# Side-chain replacements in a nanobody designed against SigJ

A helical glutamate, ringed by hydrogen-bonding side chains of the binder, marked the site on the target, the Streptomyces ECF RNA polymerase sigma factor SigJ. All structures and effects on binding described here came from computational prediction, and none from experiment.

Target sequence: MSKVEEFEELRPLLFSIAYRILGSVGEAEDAVQETWLRFDTSATRPVSAKGFLSATVTRIAIDVLRSARVRREKYVGPCCPSRS

Starting nanobody (VHH): QVQLVESGGGLVQAGGSLRLSCAASGYISSIYAMGWYRQAPGKERELVAGIVTKNGNTYYADSVKGRFTISRDNAKNTVYLQMNSLKPEDTAVYYCAAKDRRNLLFSYWGQGTQVTVSS

Co-folded model of the target and the binder:
């Protein structure tokens, strides 16, 4: 089974994991795409593709949440662009 | 409808450095990720580095990790590959590639630039 085929079989699971964390279809789709990029650059096939990909998409989704919180904290600081 | 133009390839001695550039034009707002592939004679094309345009996250093949750095200049829509500590096995044609959000696979390709590392 190719890397692409293996990923496509797991894609619905990865989307559901990301969506549960992010609550946004667009952000969840982006997390799945970024997970593919991480998987595609890996030279070694993991023992469990499901385990590796589930952990990877989870980490990416959490980083998205943390980045959004950081951006909002910067916004609230010396600058107030939210009035627009 | 995205055009990619690479530059910066050439001949360099082992241990040396080289910087590749890839300028993107056309419908670049649809690009989700850009990256660099390489293909050595008789070998399969491999993705060596990728960058997600929205968040700037980077990904590297294990064979180049710590030696190559991908970066993006958003104002110029240009992606760079800084290649340090070059080895003869890095000799290949390097291709800039891009993908939009809807595609799993890279679908836009440059013409390629030759990188040759002499021992």

Residues were numbered sequentially along each chain, without an antibody scheme. All replacements were in the binder, and a script applied each set to the best design so far.

## The CDR3 loop

D100H replaced a CDR3 aspartate that had no stable contact with the target. If edited in this way, the binder was predicted to bind about as strongly as before. Histidine found no partner either, and D100 was kept.

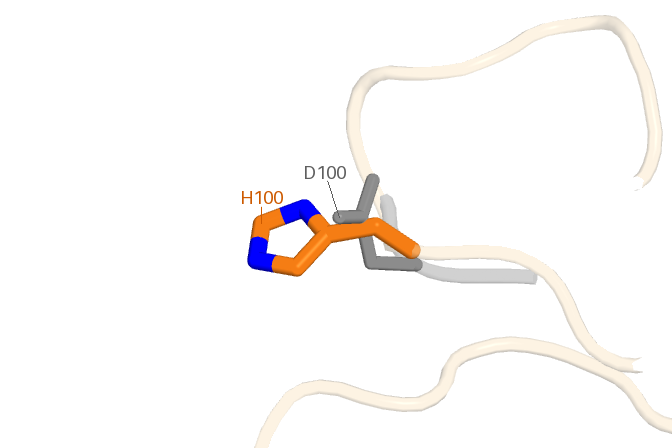
D100H is shown with the old side chain gray and the new one orange; target residues, blue in other close-ups, lie too far away to be drawn. Only one of the repeated predictions is pictured each time, with dashes for its possible hydrogen bonds; a bond that most other predictions lack is treated as absent in the text.

R102Q altered an arginine that only grazed target Q33. Adding it was expected to make little difference to binding. The glutamine also grazed Q33, and although binder L105 gained packing against target V4, the variant was not adopted.

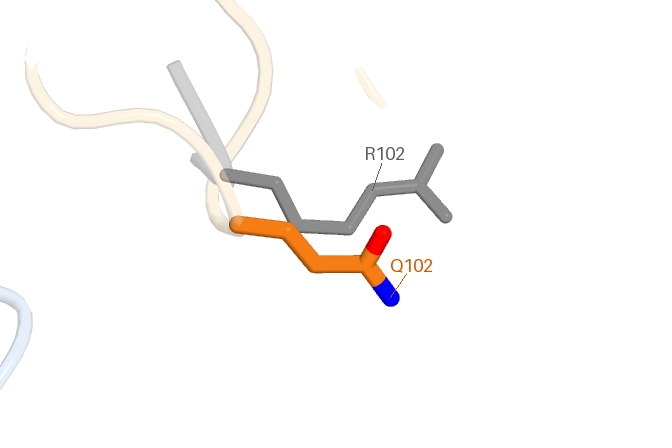
R102Q is shown, with no target residue near enough to be drawn.

## CDR2 and the tip of CDR3

V52T+Y59L changed a valine resting on target E34 and a tyrosine that hydrogen-bonded to E34 while lying against target E34, L37 and R38. The prediction marked this as probably a far worse binder. No reliable bound pose emerged, so neither replacement could be singled out.

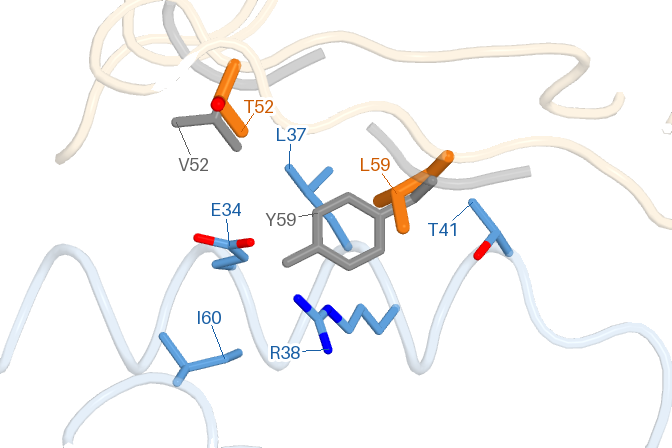
V52T+Y59L is shown beside target E34, L37, R38 and T41.

N55I+Y59S+L104I replaced hydrogen-bond partners of target E34, together with the leucine nestled against target F7, E8 and W36. This variant was predicted to bind far less tightly than the best design so far. Its placement was uncertain, plausibly because separate parts of the interface were disturbed at once.

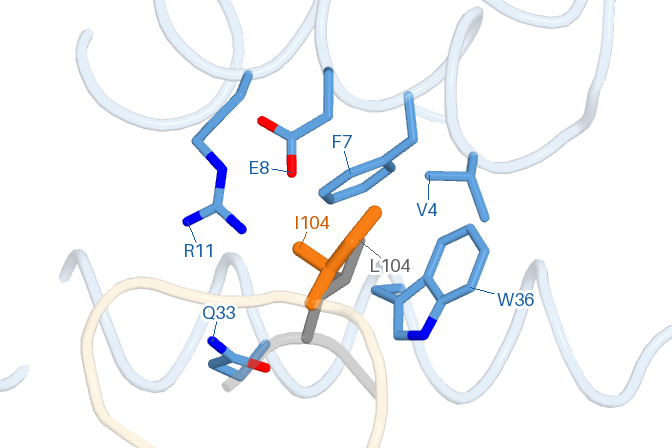
L104I is shown among target F7, E8, R11 and W36.

T58A+N103G changed a threonine without a steady target contact and an asparagine with a backbone hydrogen bond to target Q33. So edited, the binder was predicted to bind more strongly, and both replacements were carried forward. G103 kept the backbone bond, and binder Y59 gained packing against target T41. Glycine may have eased the CDR3 turn, or alanine may have let the neighbouring Y59 settle, but neither was tested alone.

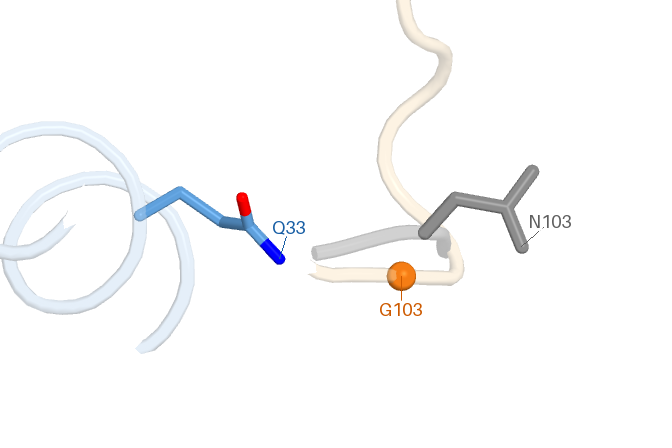
N103G is shown next to target Q33.

## Around target D30, Q33 and E34

Y32K+K54N+Y59S removed a CDR1 tyrosine bonded to the backbone of target D30 and E34, a lysine salt-bridged to D30, and the CDR2 tyrosine on E34. Adding these was expected to make binding much weaker. The complex could not be modelled with confidence, perhaps reflecting the combined loss of aromatic surface and polar partners.

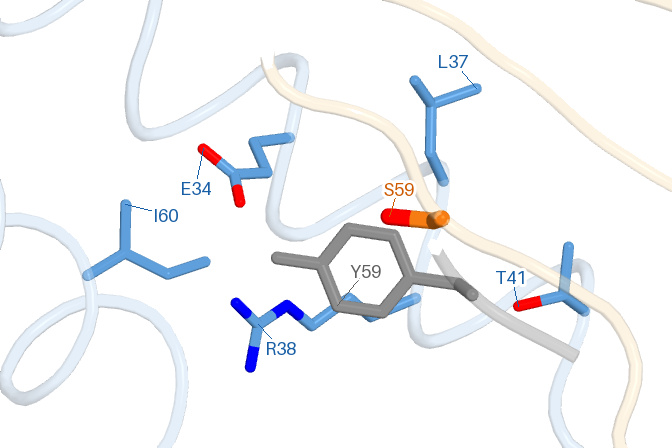
Y59S is shown with target E34, L37, R38 and T41.

K99L+R101P replaced a lysine hydrogen-bonded to target Q33 and an arginine that had a salt bridge to target D30 and a backbone bond to Q33. The computed result was probably a much poorer binder, with no dependable pose. Proline both removes the charge and restricts the backbone, either of which could have unsettled CDR3.

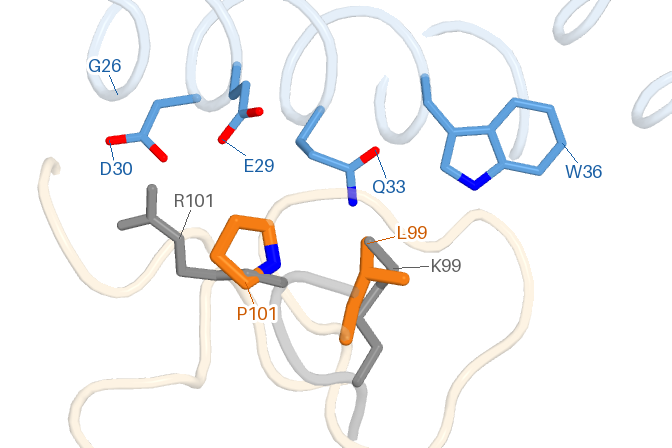
K99L+R101P is shown near target E29, D30, Q33 and W36.

N55H+R101N changed the same arginine and an asparagine hydrogen-bonded to target E34. This variant was modelled as binding far less tightly than the best design so far. N101 kept the backbone bond but not the salt bridge, H55 scarcely reached E34, and binder V52 lost its packing there. A looser hold on E34 and less positive charge beside an acidic surface were both plausible causes.

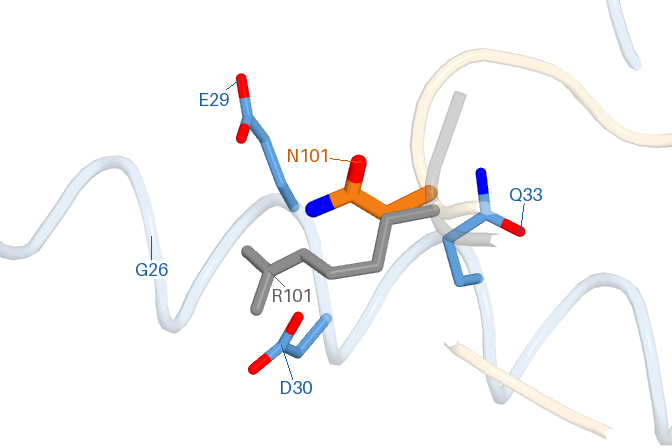
R101N is shown facing target E29, D30 and Q33.

Y32F+K99L removed the hydroxyl bonded to the backbone of target D30 and E34, and the amine bonded to target Q33. With these replacements, the binder was predicted to bind about as strongly, and the pair was not retained. F32 lay against target D30, Q33 and E34, L99 made only glancing contact, and binder D100 gained a backbone bond to Q33. Gains and losses may have cancelled.

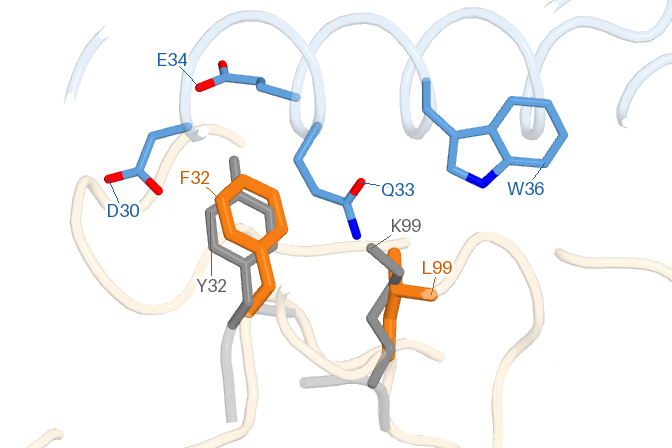
Y32F+K99L is shown with target D30, Q33, E34 and W36.

## The helix face at target E34 and L37

V52M+Y59L+G103L changed the valine and tyrosine on target E34 and the glycine whose backbone bonded to target Q33. Adding them was expected to weaken binding greatly. No trustworthy pose was obtained; crowding by the larger residues at binder positions 52 and 103, or loss of the tyrosine, could have been responsible.

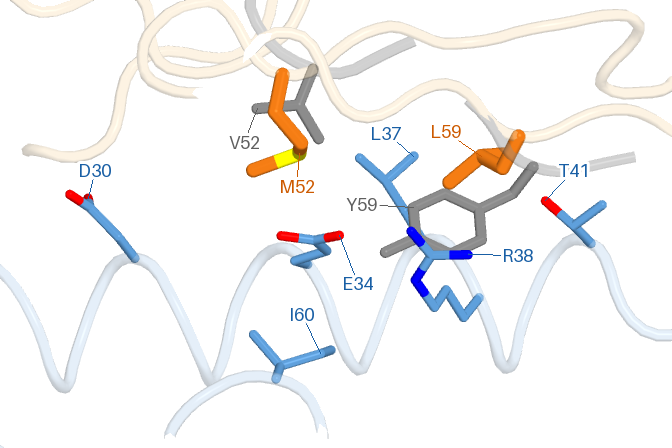
V52M+Y59L is shown beside target D30, E34, L37 and R38.

V52I+N57K+F106K replaced the valine on target E34, an asparagine hydrogen-bonded to E34, and a phenylalanine resting on target L37. This was, by prediction, probably a far worse binder. Its pose was unresolved, although placing a charge beside a leucine may have contributed.

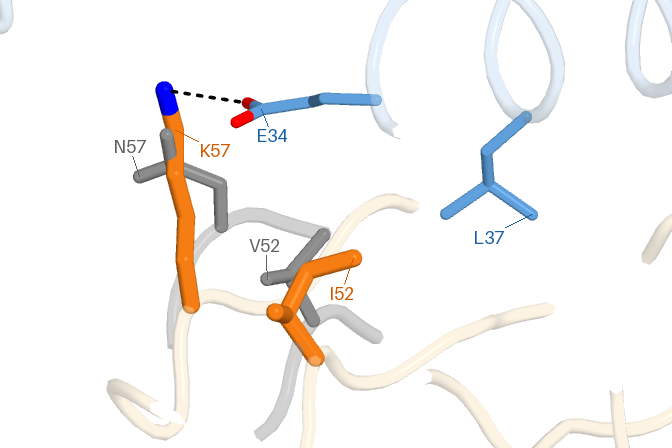
V52I+N57K is shown with target E34 and L37.

F106R changed only the phenylalanine on target L37. The variant was predicted to bind less tightly than the best design so far. R106 made no lasting contact, and binder Y32 lost its bonds to the target backbone. Binder K99 traded its bond to target Q33 for contacts with target L37 and D40, while binder L104 reached target V4. These shifts apparently did not make up for the lost nonpolar cover on L37.

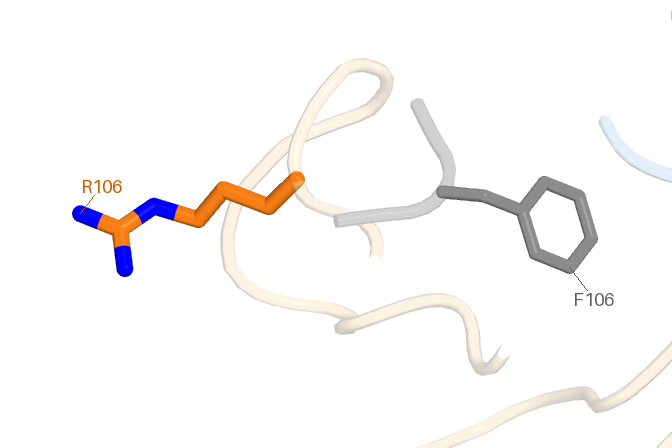
F106R is shown with the old binder laid onto the new pose and no target residue close enough to be drawn.

## The loops beside target D30

Y32F, on its own, removed the hydroxyl bonded to the backbone of target D30 and E34. If edited thus, the binder was predicted to bind more strongly, and F32 was carried forward. The ring rested on target D30, Q33 and E34, suggesting that the hydroxyl's bonds had not repaid the cost of burying it. The result also implied that K99L had offset this benefit in the earlier pairing.

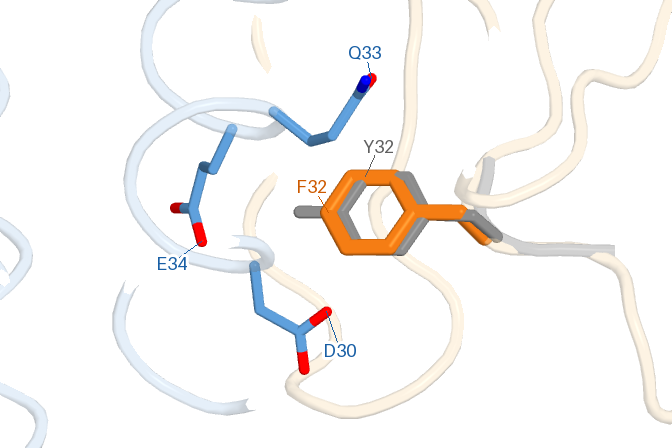
Y32F is shown against target D30, Q33 and E34.

K54R+R101H changed the lysine and the arginine that formed salt bridges with target D30. Adding the pair was expected to make binding weaker. R54 preserved its bridge, whereas H101 kept only the backbone bond to target Q33. The largely uncharged histidine was therefore the likelier cause, though it was not isolated.

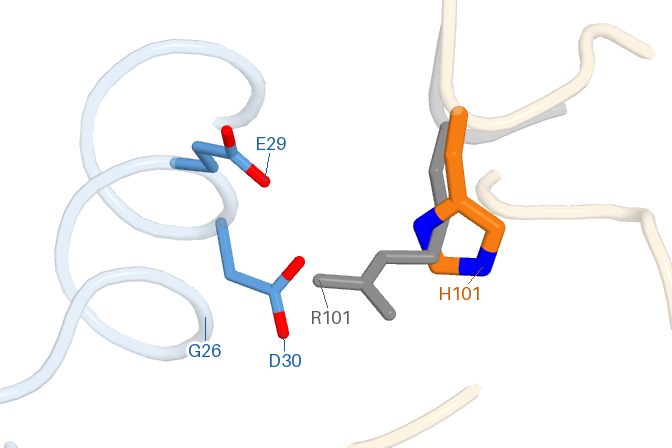
R101H is shown near target G26, E29 and D30.

K99L+R101K+R102G replaced the lysine bonded to target Q33, the arginine bridged to target D30, and the arginine that brushed Q33. The prediction indicated a probably better binder, and all three were carried forward. G102 formed backbone hydrogen bonds to target R11 and Q33, and binder D100 gained one to Q33, while L99 and K101 hardly met the target. The salt bridge from position 101 was thus dispensable here, although the positive charge remained. Glycine may have let the main chain approach more closely, but credit belonged to the set.

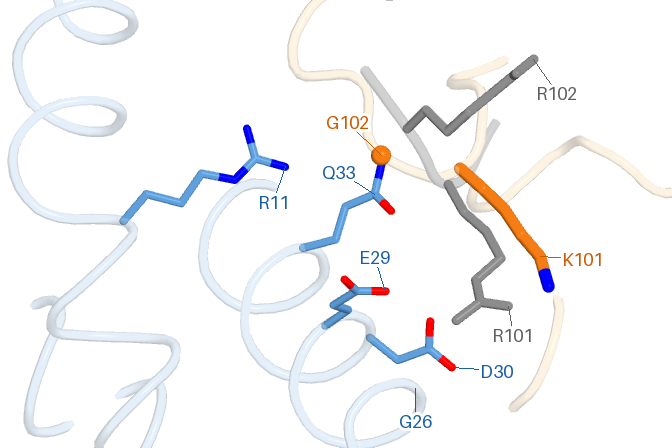
R101K+R102G is shown with target R11, E29, D30 and Q33.

## Target W36, R11 and the surrounding surface

Y59L+L99Y changed the tyrosine spanning target E34, L37, R38 and T41, and a leucine lightly touching target Q33 and W36. This variant was computed to bind far less tightly than the best design so far. L59 retained only L37 and R38, binder L47 left target D40, and binder G102 lost its bond to target R11. Y99 gained hydrogen bonds to target W36 and D40, which seemingly could not compensate.

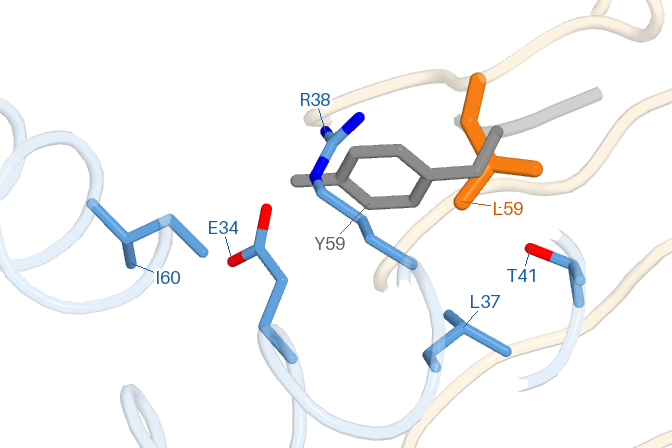
Y59L is shown beside target E34, L37, R38 and T41.

D100G+G103S+L104F altered residues with backbone bonds to target Q33, along with the leucine against target F7, E8 and W36. So edited, the binder was predicted to bind less strongly. The Q33 bonds persisted, but F104 leaned on target R11 in place of E8, and binder G102 lost its bond to R11. The larger ring may have disturbed that arginine, although the other replacements could also have reshaped the loop.

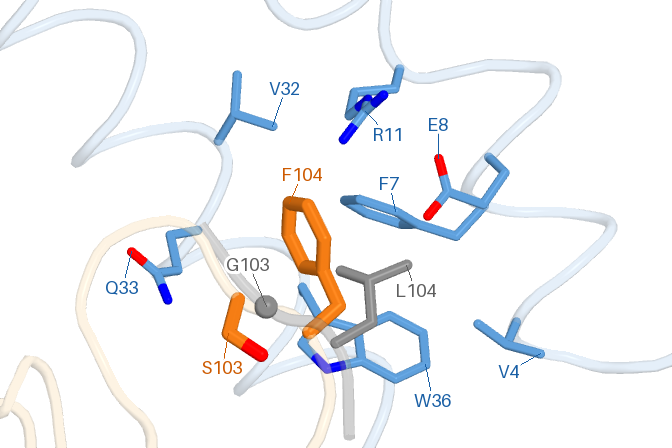
G103S+L104F is shown among target F7, E8, R11, Q33 and W36.

F32M+K54R+G102D replaced the ring on target D30, Q33 and E34, the lysine paired with D30, and the glycine bonded to target R11 and Q33. Adding these was expected to make binding much weaker. No pose was reliable enough to explain why, though aspartate may have been ill suited to a close approach to a largely acidic site.

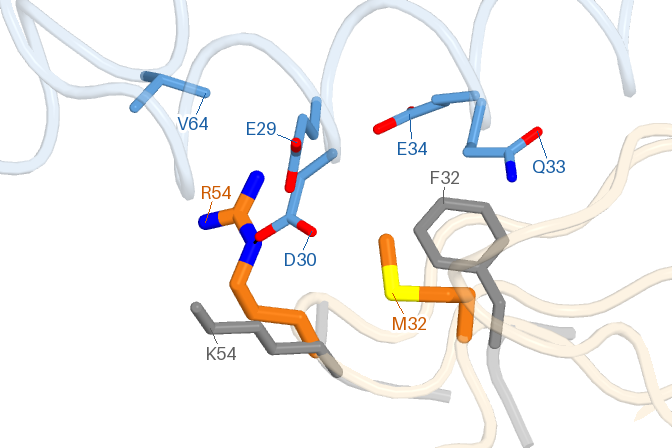
F32M+K54R is shown near target E29, D30, Q33 and E34.

## The whole interface

The best design overall carried Y32F+T58A+K99L+R101K+R102G+N103G. It was predicted to bind far better than the starting nanobody, with a confidently modelled interface.

Final sequence: QVQLVESGGGLVQAGGSLRLSCAASGYISSIFAMGWYRQAPGKERELVAGIVTKNGNAYYADSVKGRFTISRDNAKNTVYLQMNSLKPEDTAVYYCAALDKGGLLFSYWGQGTQVTVSS

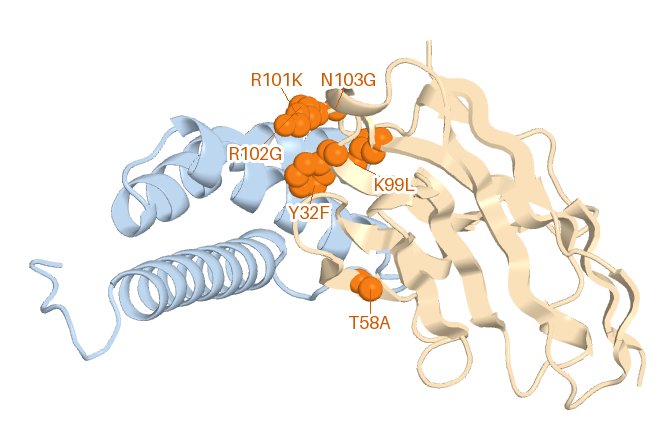
The final complex is shown with the target pale blue, the binder pale orange, and side chains that differ from the start as orange spheres.

The predictions favored keeping the CDR2 arrangement around target E34: a compact V52, hydrogen-bonding N55 and N57, and Y59, which combined a hydrogen bond with broad packing. Every variant lacking Y59 fared far worse, though each carried other replacements too. Near target D30, they favored phenylalanine over tyrosine at binder position 32, and designs with positive side chains at 54 and 101.

In CDR3, the favored design had glycines at 102 and 103, with the backbone bonding to target R11 and Q33. It kept L104 against target F7, E8 and W36, and the hydrophobic F106 on target L37. The predictions argued against a positive charge at binder position 106. On the evidence of combined replacements only, they also argued against disturbing the partners of target E34, removing the charge at binder position 101, or adding bulk at 102 to 104.